# Reading a nanobody's interface with a PhnA family protein

The target is a PhnA family protein from the Terrabacteria group, possibly a single domain of it: MDVRDANGNPLTDGDSVTVIKDLKVKGASGAIKQGTKVKNIRLVEGDHNIDCKVDGFGPMKLKSEFVKKL

The starting binder was a nanobody: QVQLQESGGGLVQAGGSLRLSCTTSGLTPRTTSLSWFRQAPGEEREFVGAISLSSGSTDYADSVKGRFTISRDNAKNTFYLQMNSLKTEDTAVYYCAALEWDPSDDATLEFYWGQGTQVTVSS

Modelled complex:
């Protein structure tokens, strides 16, 4: 599968990325802030195509359009 | 809407073990993970651990690594927190939660919470 970051750069399993905008988290006291570093991503199928873990929130899937490759 | 209910809390002596259960219903394809959090009196709710619904991988807070284990029984729509080598600082209300992408807003996630179950670790 061809997965690209917000800048069009290709992503691969194991890449590190940063979140390019705040992601609101309802039901919690905080947000996933722009600039949050996410290491060791895994590409998966579907709309939310980045399987990862985010400190304080745990594992989740993100959209590749909301991240940029480091 | 996702619904979650915890059970299995109680009083246990330090060094003991306890298993919490969380029964889930209404999970959707937007649900990304199932989590355990805890809250001690006068403190903010603290991440304990979670399991990814896509990969099955687990993540734990440093304070519980090696002592707590999350597992799932999909046939029963239940996930568990096995707590071993309990310490008095593990005393808290334990919440299970589901993290889901908002269906109407691409940049918003939401936690759905259970009611909580009290765990008290005595010395």
């Amino acid at each position: 599968m061809d997965v690209r970051d917000a800048n069009g750069n290709p992503l691969t399993d194991g890449d590190s990325v940063t979140v390019i905008k705040d992601l609101k988290v309802k039901g919690a006291s905080g947000a996933i802030k722009q600039g949050t570093k996410v290491k060791n991503i895994r590409l998966v199928e579907g709309d939310h195509n980045i399987d990862c873990k985010v400190d304080g929130f745990g594992p989740m899937k993100l959209k590749s359009e909301f991240v940029k490759k480091l | 809407q996702v619904q979650l209910q915890e059970s299995g809390g109680g009083l246990v002596q330090a060094g003991g073990s306890l298993r919490l259960s969380c029964t889930t219903s209404g999970l959707t394809p937007r649900t990304t993970s199932l989590s355990w959090f805890r809250q001690a009196p006068g403190e903010e709710r603290e991440f304990v651990g979670a399991i990814s619904l896509s990969s099955g991988s687990t993540d734990y807070a440093d304070s519980v690594k090696g002592r707590f284990t999350i597992s799932r029984d999909n046939a029963k729509n239940t996930f568990y927190l096995q707590m071993n080598s309990l310490k008095t600082e593990d005393t808290a209300v334990y919440y299970c939660a589901a993290l889901e992408w908002d269906p109407s807003d691409d940049a918003t996630l939401e936690f759905y919470w259970g009611q909580g179950t009290q765990v008290t670790v005595s010395s």

Residues are numbered sequentially along each chain, without an antibody numbering scheme. Every structure and outcome here was predicted by a model, and none has been tested experimentally.

The site centred on two stretches of target strand. The nanobody's CDR3 ran alongside the first, L23 to K26, pairing backbone to backbone. CDR1, CDR2 and a framework residue met the second, F57 to L62. Around them lay the target's H48, F66 and several lysines.

## CDR1 and the CDR3 strand

When S33T + L109P was introduced, the prediction was much looser binding. Binder S33 had hydrogen-bonded to the backbone of target P59, and L109 had paired with the backbone of target K24 and K26. The mutant could not be placed reliably on the target. Proline lacks the amide hydrogen that strand pairing uses, making it the likelier culprit, though neither substitution was tried alone.

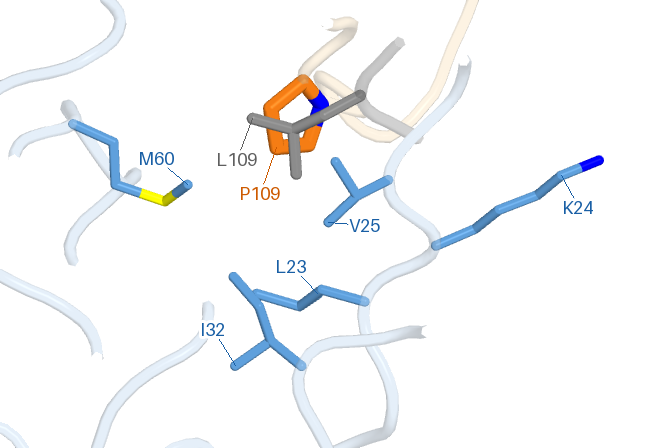
L109P near target L23, K24, V25 and M60, with the old side chain gray, the new one orange and target residues blue. Only one of the repeated predictions is pictured each time, with dashes for its possible hydrogen bonds; some don't hold up in repeat predictions, and the text doesn't count them.

According to the prediction, A107S + L109Y made the binder far better at holding the target, and this became the best design so far. Both CDR3 positions kept their backbone pairing, and S107 added contact with target F66. Y109 lay against target L23, V25, H48 and M60 and hydrogen-bonded to the backbone of K61, a bond that binder W101 gave up. Tyrosine plausibly suits this spot because its ring covers nonpolar surface while its hydroxyl reaches a polar partner, but the pair shares the credit.

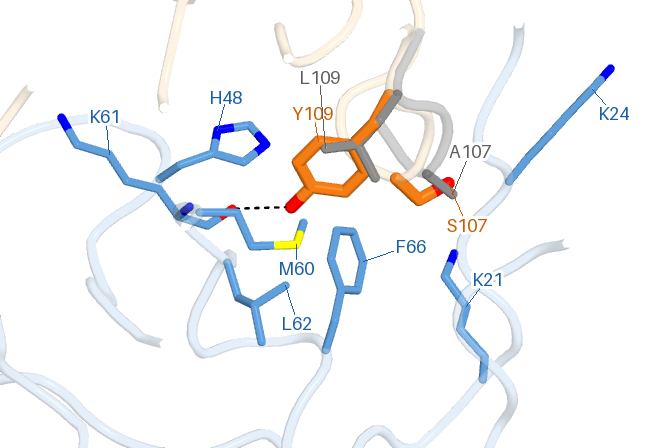
A107S + L109Y among target K24, H48, M60, K61 and F66.

## CDR2 beside the target's P59

Think of I51T as a neutral substitution for predicted binding. Isoleucine and threonine alike only grazed target P59, so this CDR2 side chain probably contributed little. It was not kept.

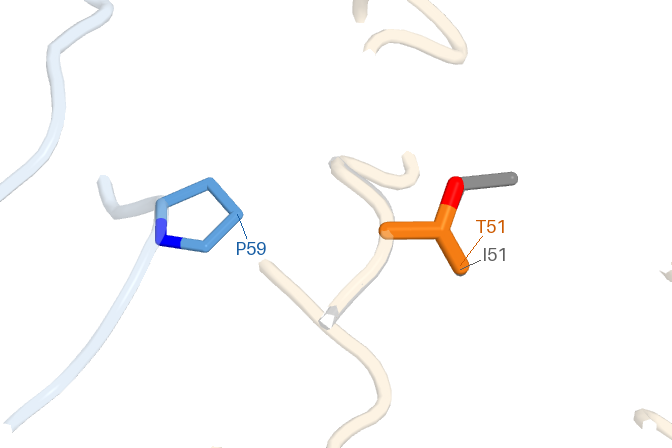
I51T near target P59.

For A50L + S52F, the computed consequence was a large loss of binding. The binder's small alanine and serine had both rested against target P59, and with their larger replacements the model found no dependable arrangement of the complex. The likely reason was too little room beside the proline ring.

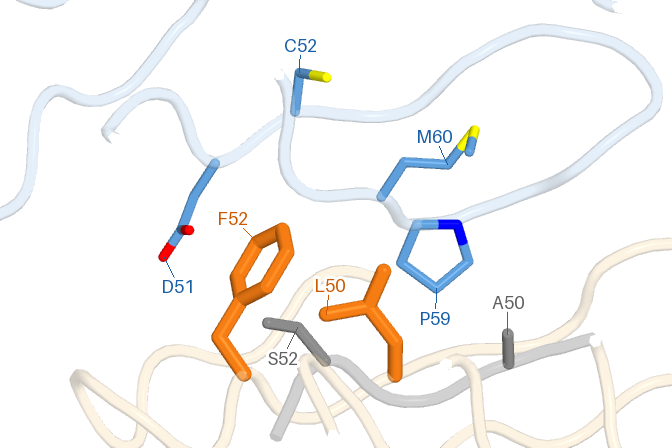
A50L + S52F beside target D51, C52, P59 and M60.

## Along CDR3

With D106E + S107I, predicted affinity fell sharply. Binder E106 kept the salt bridge to target K63 and stayed near the like-charged D47, but lost its contact with F66 and its backbone hydrogen bond to H48. I107 touched target K21 and L23 as well as F66. Extra contact did not rescue the pair, perhaps because this turn fits shorter side chains better.

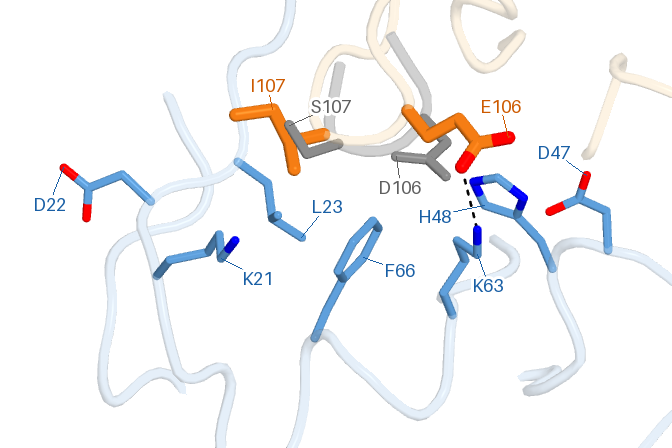
D106E + S107I with target K21, L23, D47, H48, K63 and F66.

Introducing F111Y gave tighter predicted binding, and the mutant became the best design so far. Like the phenylalanine, the tyrosine sat against target V25, A28 and F57 and paired with the backbone of K26. Farther off, binder S57 gained a hydrogen bond to target K53, while S33 eased away from the P59 ring. The added hydroxyl had no evident partner, so the contacts leave the gain largely unexplained.

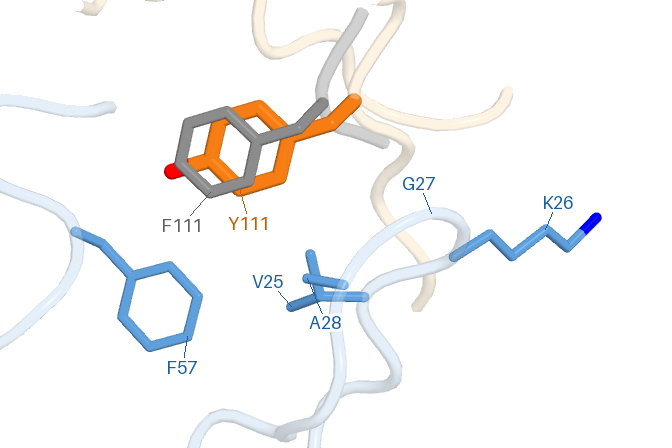
F111Y beside target V25, K26, A28 and F57.

The model judged that W101Y made the binder worse at holding the target. Either ring leaned on target H48, and the only contact lost was between binder T32 and target K61. Tryptophan's broader face may cover the histidine better, though the contacts do not settle this.

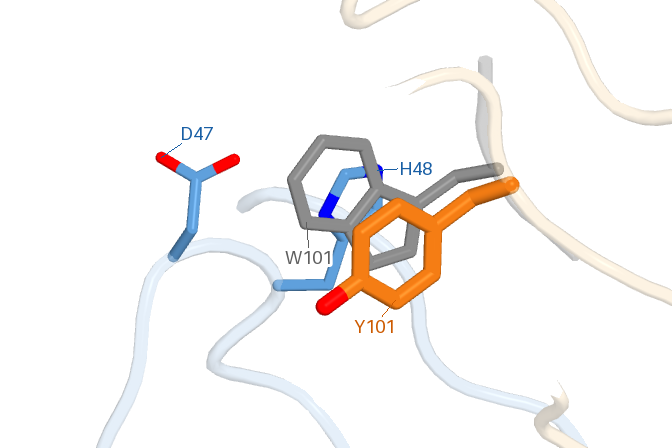
W101Y next to target D47 and H48.

T108Q is best thought of as neutral for modelled binding, and it was left behind. Threonine had lain against target K24 and K26. Glutamine kept the K24 contact and hydrogen-bonded to K26, but neighbouring binder S107 lost its backbone bond to K24. The gain and loss may have cancelled.

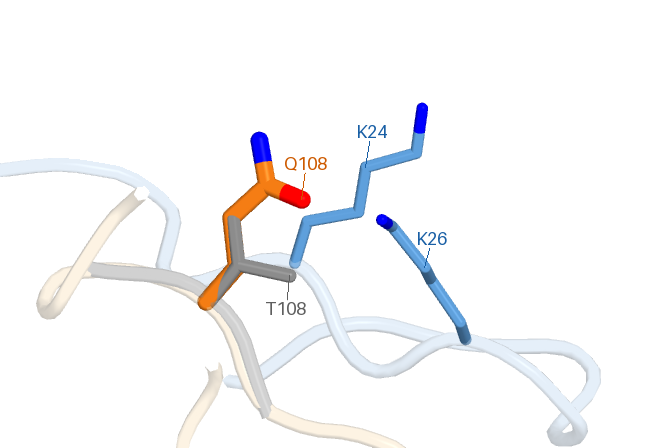
T108Q with target K24 and K26.

## Around the target's F57 to M60 strand

Next came S52F + E110D, for which predicted binding worsened greatly. In CDR3, D110 touched target K26 just as the glutamate had. In CDR2, F52 spread over target D51, P59 and M60, while binder framework residue F47 lost G56 and F57 and met P59 instead. The ring may have pushed this side of the interface out of position. Both mutants containing S52F fared badly, although each carried another substitution.

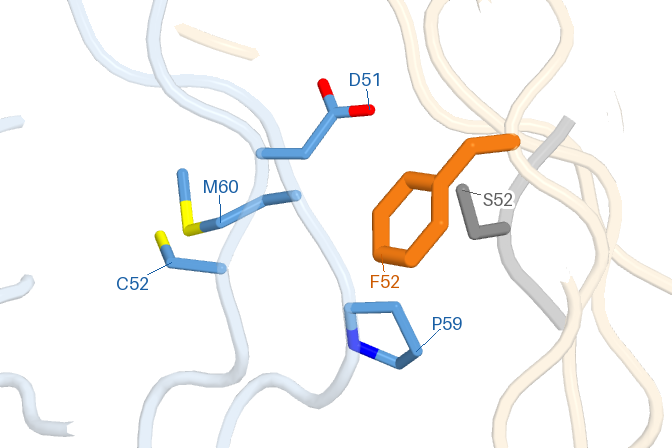
S52F against target D51, P59 and M60.

With S33N, computed affinity rose, and this became the best design so far. Serine in this CDR1 position had hydrogen-bonded to the backbone of target P59, and asparagine reached the backbone of F57 as well. Binder T32 also gained a bond to the backbone of target K61, while the CDR2 contacts from A50 to target P59 and from S57 to target K53 disappeared. An amide can both donate and accept hydrogen bonds, which probably suits this exposed stretch of backbone.

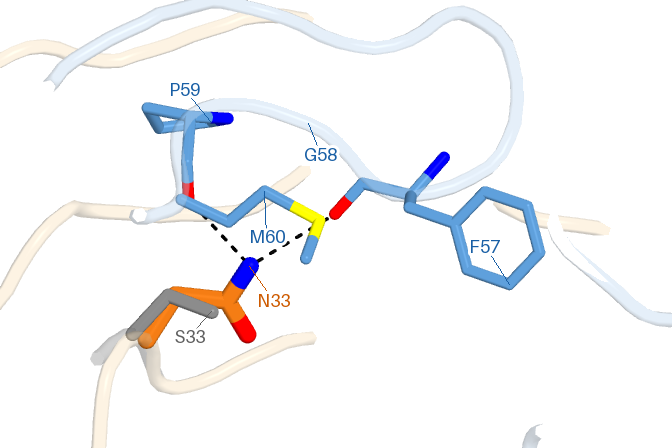
S33N alongside target F57, G58, P59 and M60.

When S35G was introduced, predicted binding held steady. The binder's serine had only brushed target F57, and glycine made no consistent contact, so there was apparently little to lose. Serine was retained.

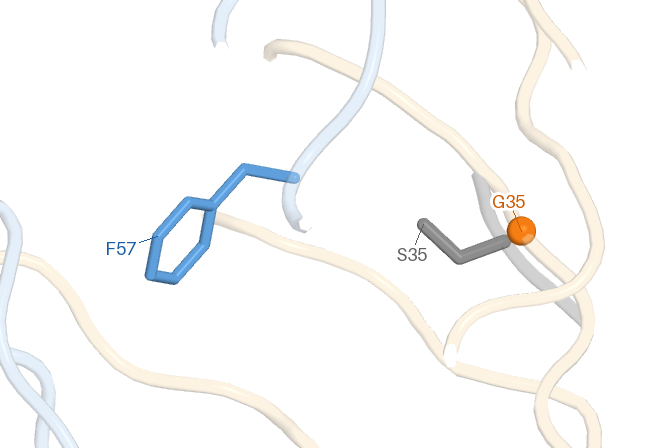
S35G near target F57.

According to the model, L99D left the binder far worse at holding the target. This CDR3 leucine had rested on target M60. Aspartate still touched it, but put a charge against a nonpolar side chain, probably at a cost in lost hydration. Nearby, binder T32 and N33 lost their hydrogen bonds to the backbone of target K61 and F57, respectively.

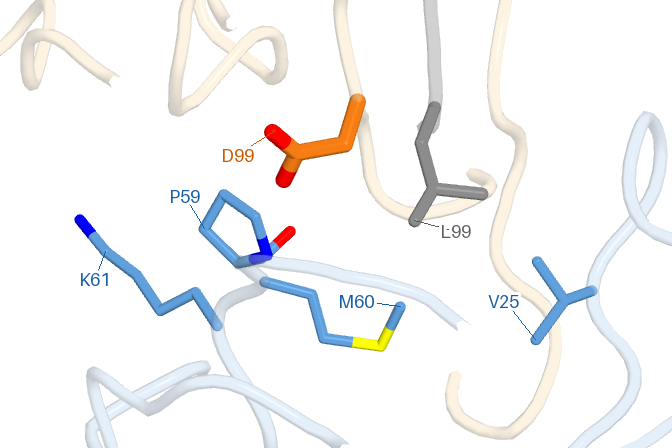
L99D among target V25, P59, M60 and K61.

## The end of CDR3

Think of Y109L + E110L as a downgrade to predicted binding. Binder L109 kept the strand pairing and touched target V25, I32 and M60, but lost L23, H48 and the hydrogen bond to the K61 backbone, which binder W101 took back. L110 still lay against target K26. These changes point to the missing tyrosine, although removing an acid beside a lysine could also have mattered.

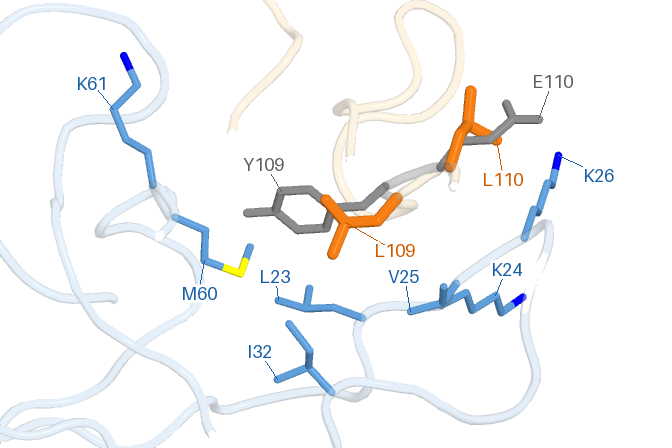
Y109L + E110L with target L23, V25, K26, I32, M60 and K61.

In the case of T108E + Y111D, modelled binding deteriorated severely. Binder E108 formed a salt bridge with target K26, and D111 hydrogen-bonded to the backbone of G27 and A28. However, position 111 lost its contact with target F57 and its pairing with K26, and binder S107 and W113 lost their bonds to the target backbone. The new polar contacts seemingly could not replace an aromatic ring on a nonpolar patch.

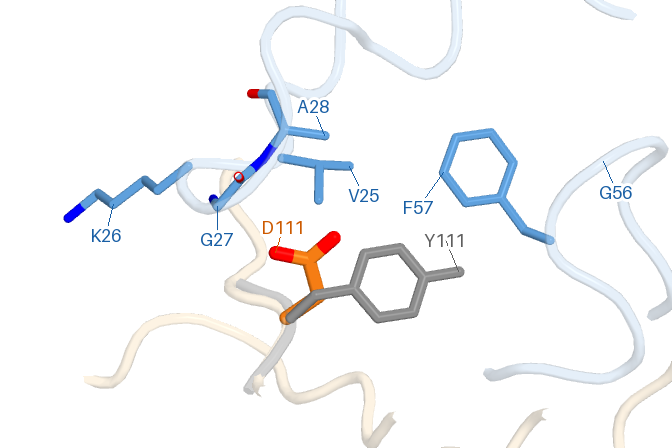
Y111D beside target V25, K26, G27, A28 and F57.

## Edges of the interface

With S35H, predicted affinity dropped steeply. Where the binder's serine had scarcely reached the target, histidine pressed on target P59 and hydrogen-bonded to its backbone. Meanwhile binder T32 lost target M60 and its bond to K61, and N33 lost its bond to F57. Since glycine was tolerated here, the likely problem was bulk displacing CDR1.

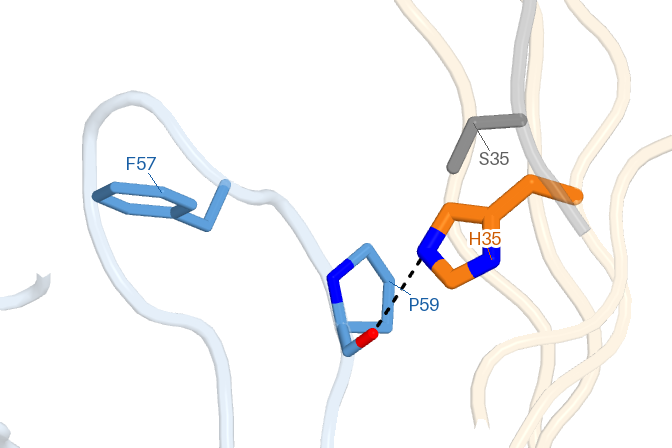
S35H near target F57 and P59.

Introducing S57K + E110W left predicted binding about where it was, and the pair was not adopted. Binder S57 had been only marginally in contact, and the lysine ended up near the like-charged target R42. W110 lay against target K26, while binder D102 lost its salt bridge to that lysine and Y111 lost contact with target A28. Position 110 therefore seemed not to require an acid, unless the substitutions offset each other.

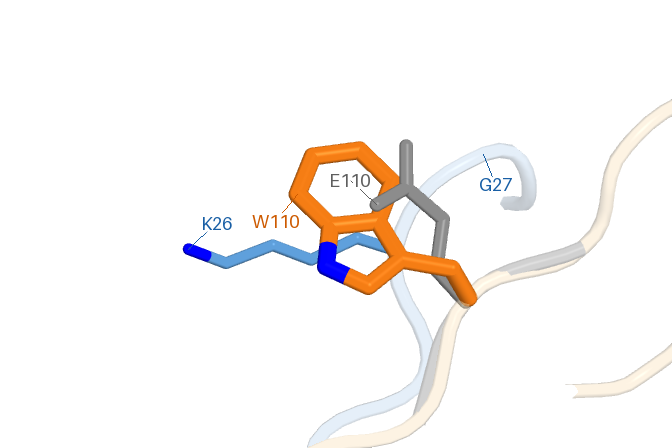
E110W next to target K26 and G27.

## What this target wants

The best design overall carried S33N + A107S + L109Y + F111Y. It was predicted to bind far better than the starting nanobody, with a confidently modelled interface.

Its sequence: QVQLQESGGGLVQAGGSLRLSCTTSGLTPRTTNLSWFRQAPGEEREFVGAISLSSGSTDYADSVKGRFTISRDNAKNTFYLQMNSLKTEDTAVYYCAALEWDPSDDSTYEYYWGQGTQVTVSS

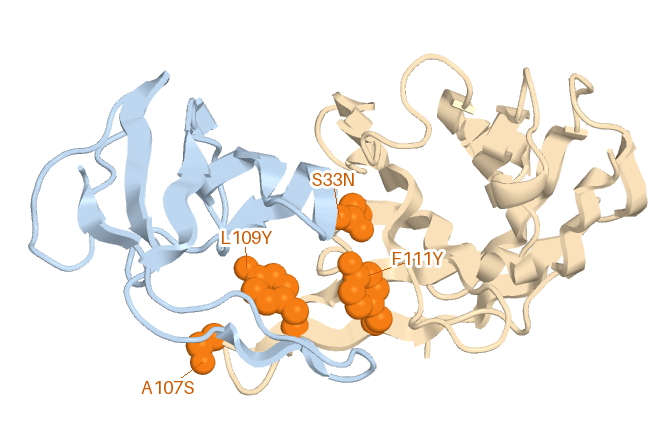
The final complex, with the target pale blue, the binder pale orange and side chains that differ from the start shown as orange spheres.

The predictions favor a CDR3 that pairs its backbone with target K24 and K26 through binder positions 107, 109 and 111. They favor tyrosine at 109, reaching across target L23, H48 and M60 to the K61 backbone, and tyrosine at 111, covering V25, A28 and F57. Tryptophan at binder 101 suited target H48, and nonpolar leucine at 99 suited M60. The short D106 and S107 fitted beside target K63 and F66.

Along the other strand, the predictions favor asparagine at binder 33 to engage the target backbone, and small residues at 35, 50 and 52. Binder positions 51, 57, 108 and 110 each accepted a substitution with little predicted effect.

They disfavor bulk near target P59, acids at binder 99 or 111, and proline in the paired strand, though several of these lessons rest on double mutants. A new hydrogen bond or salt bridge was a poor guide by itself, since several mutants gained one while disturbing the surrounding contacts and were predicted to bind much worse.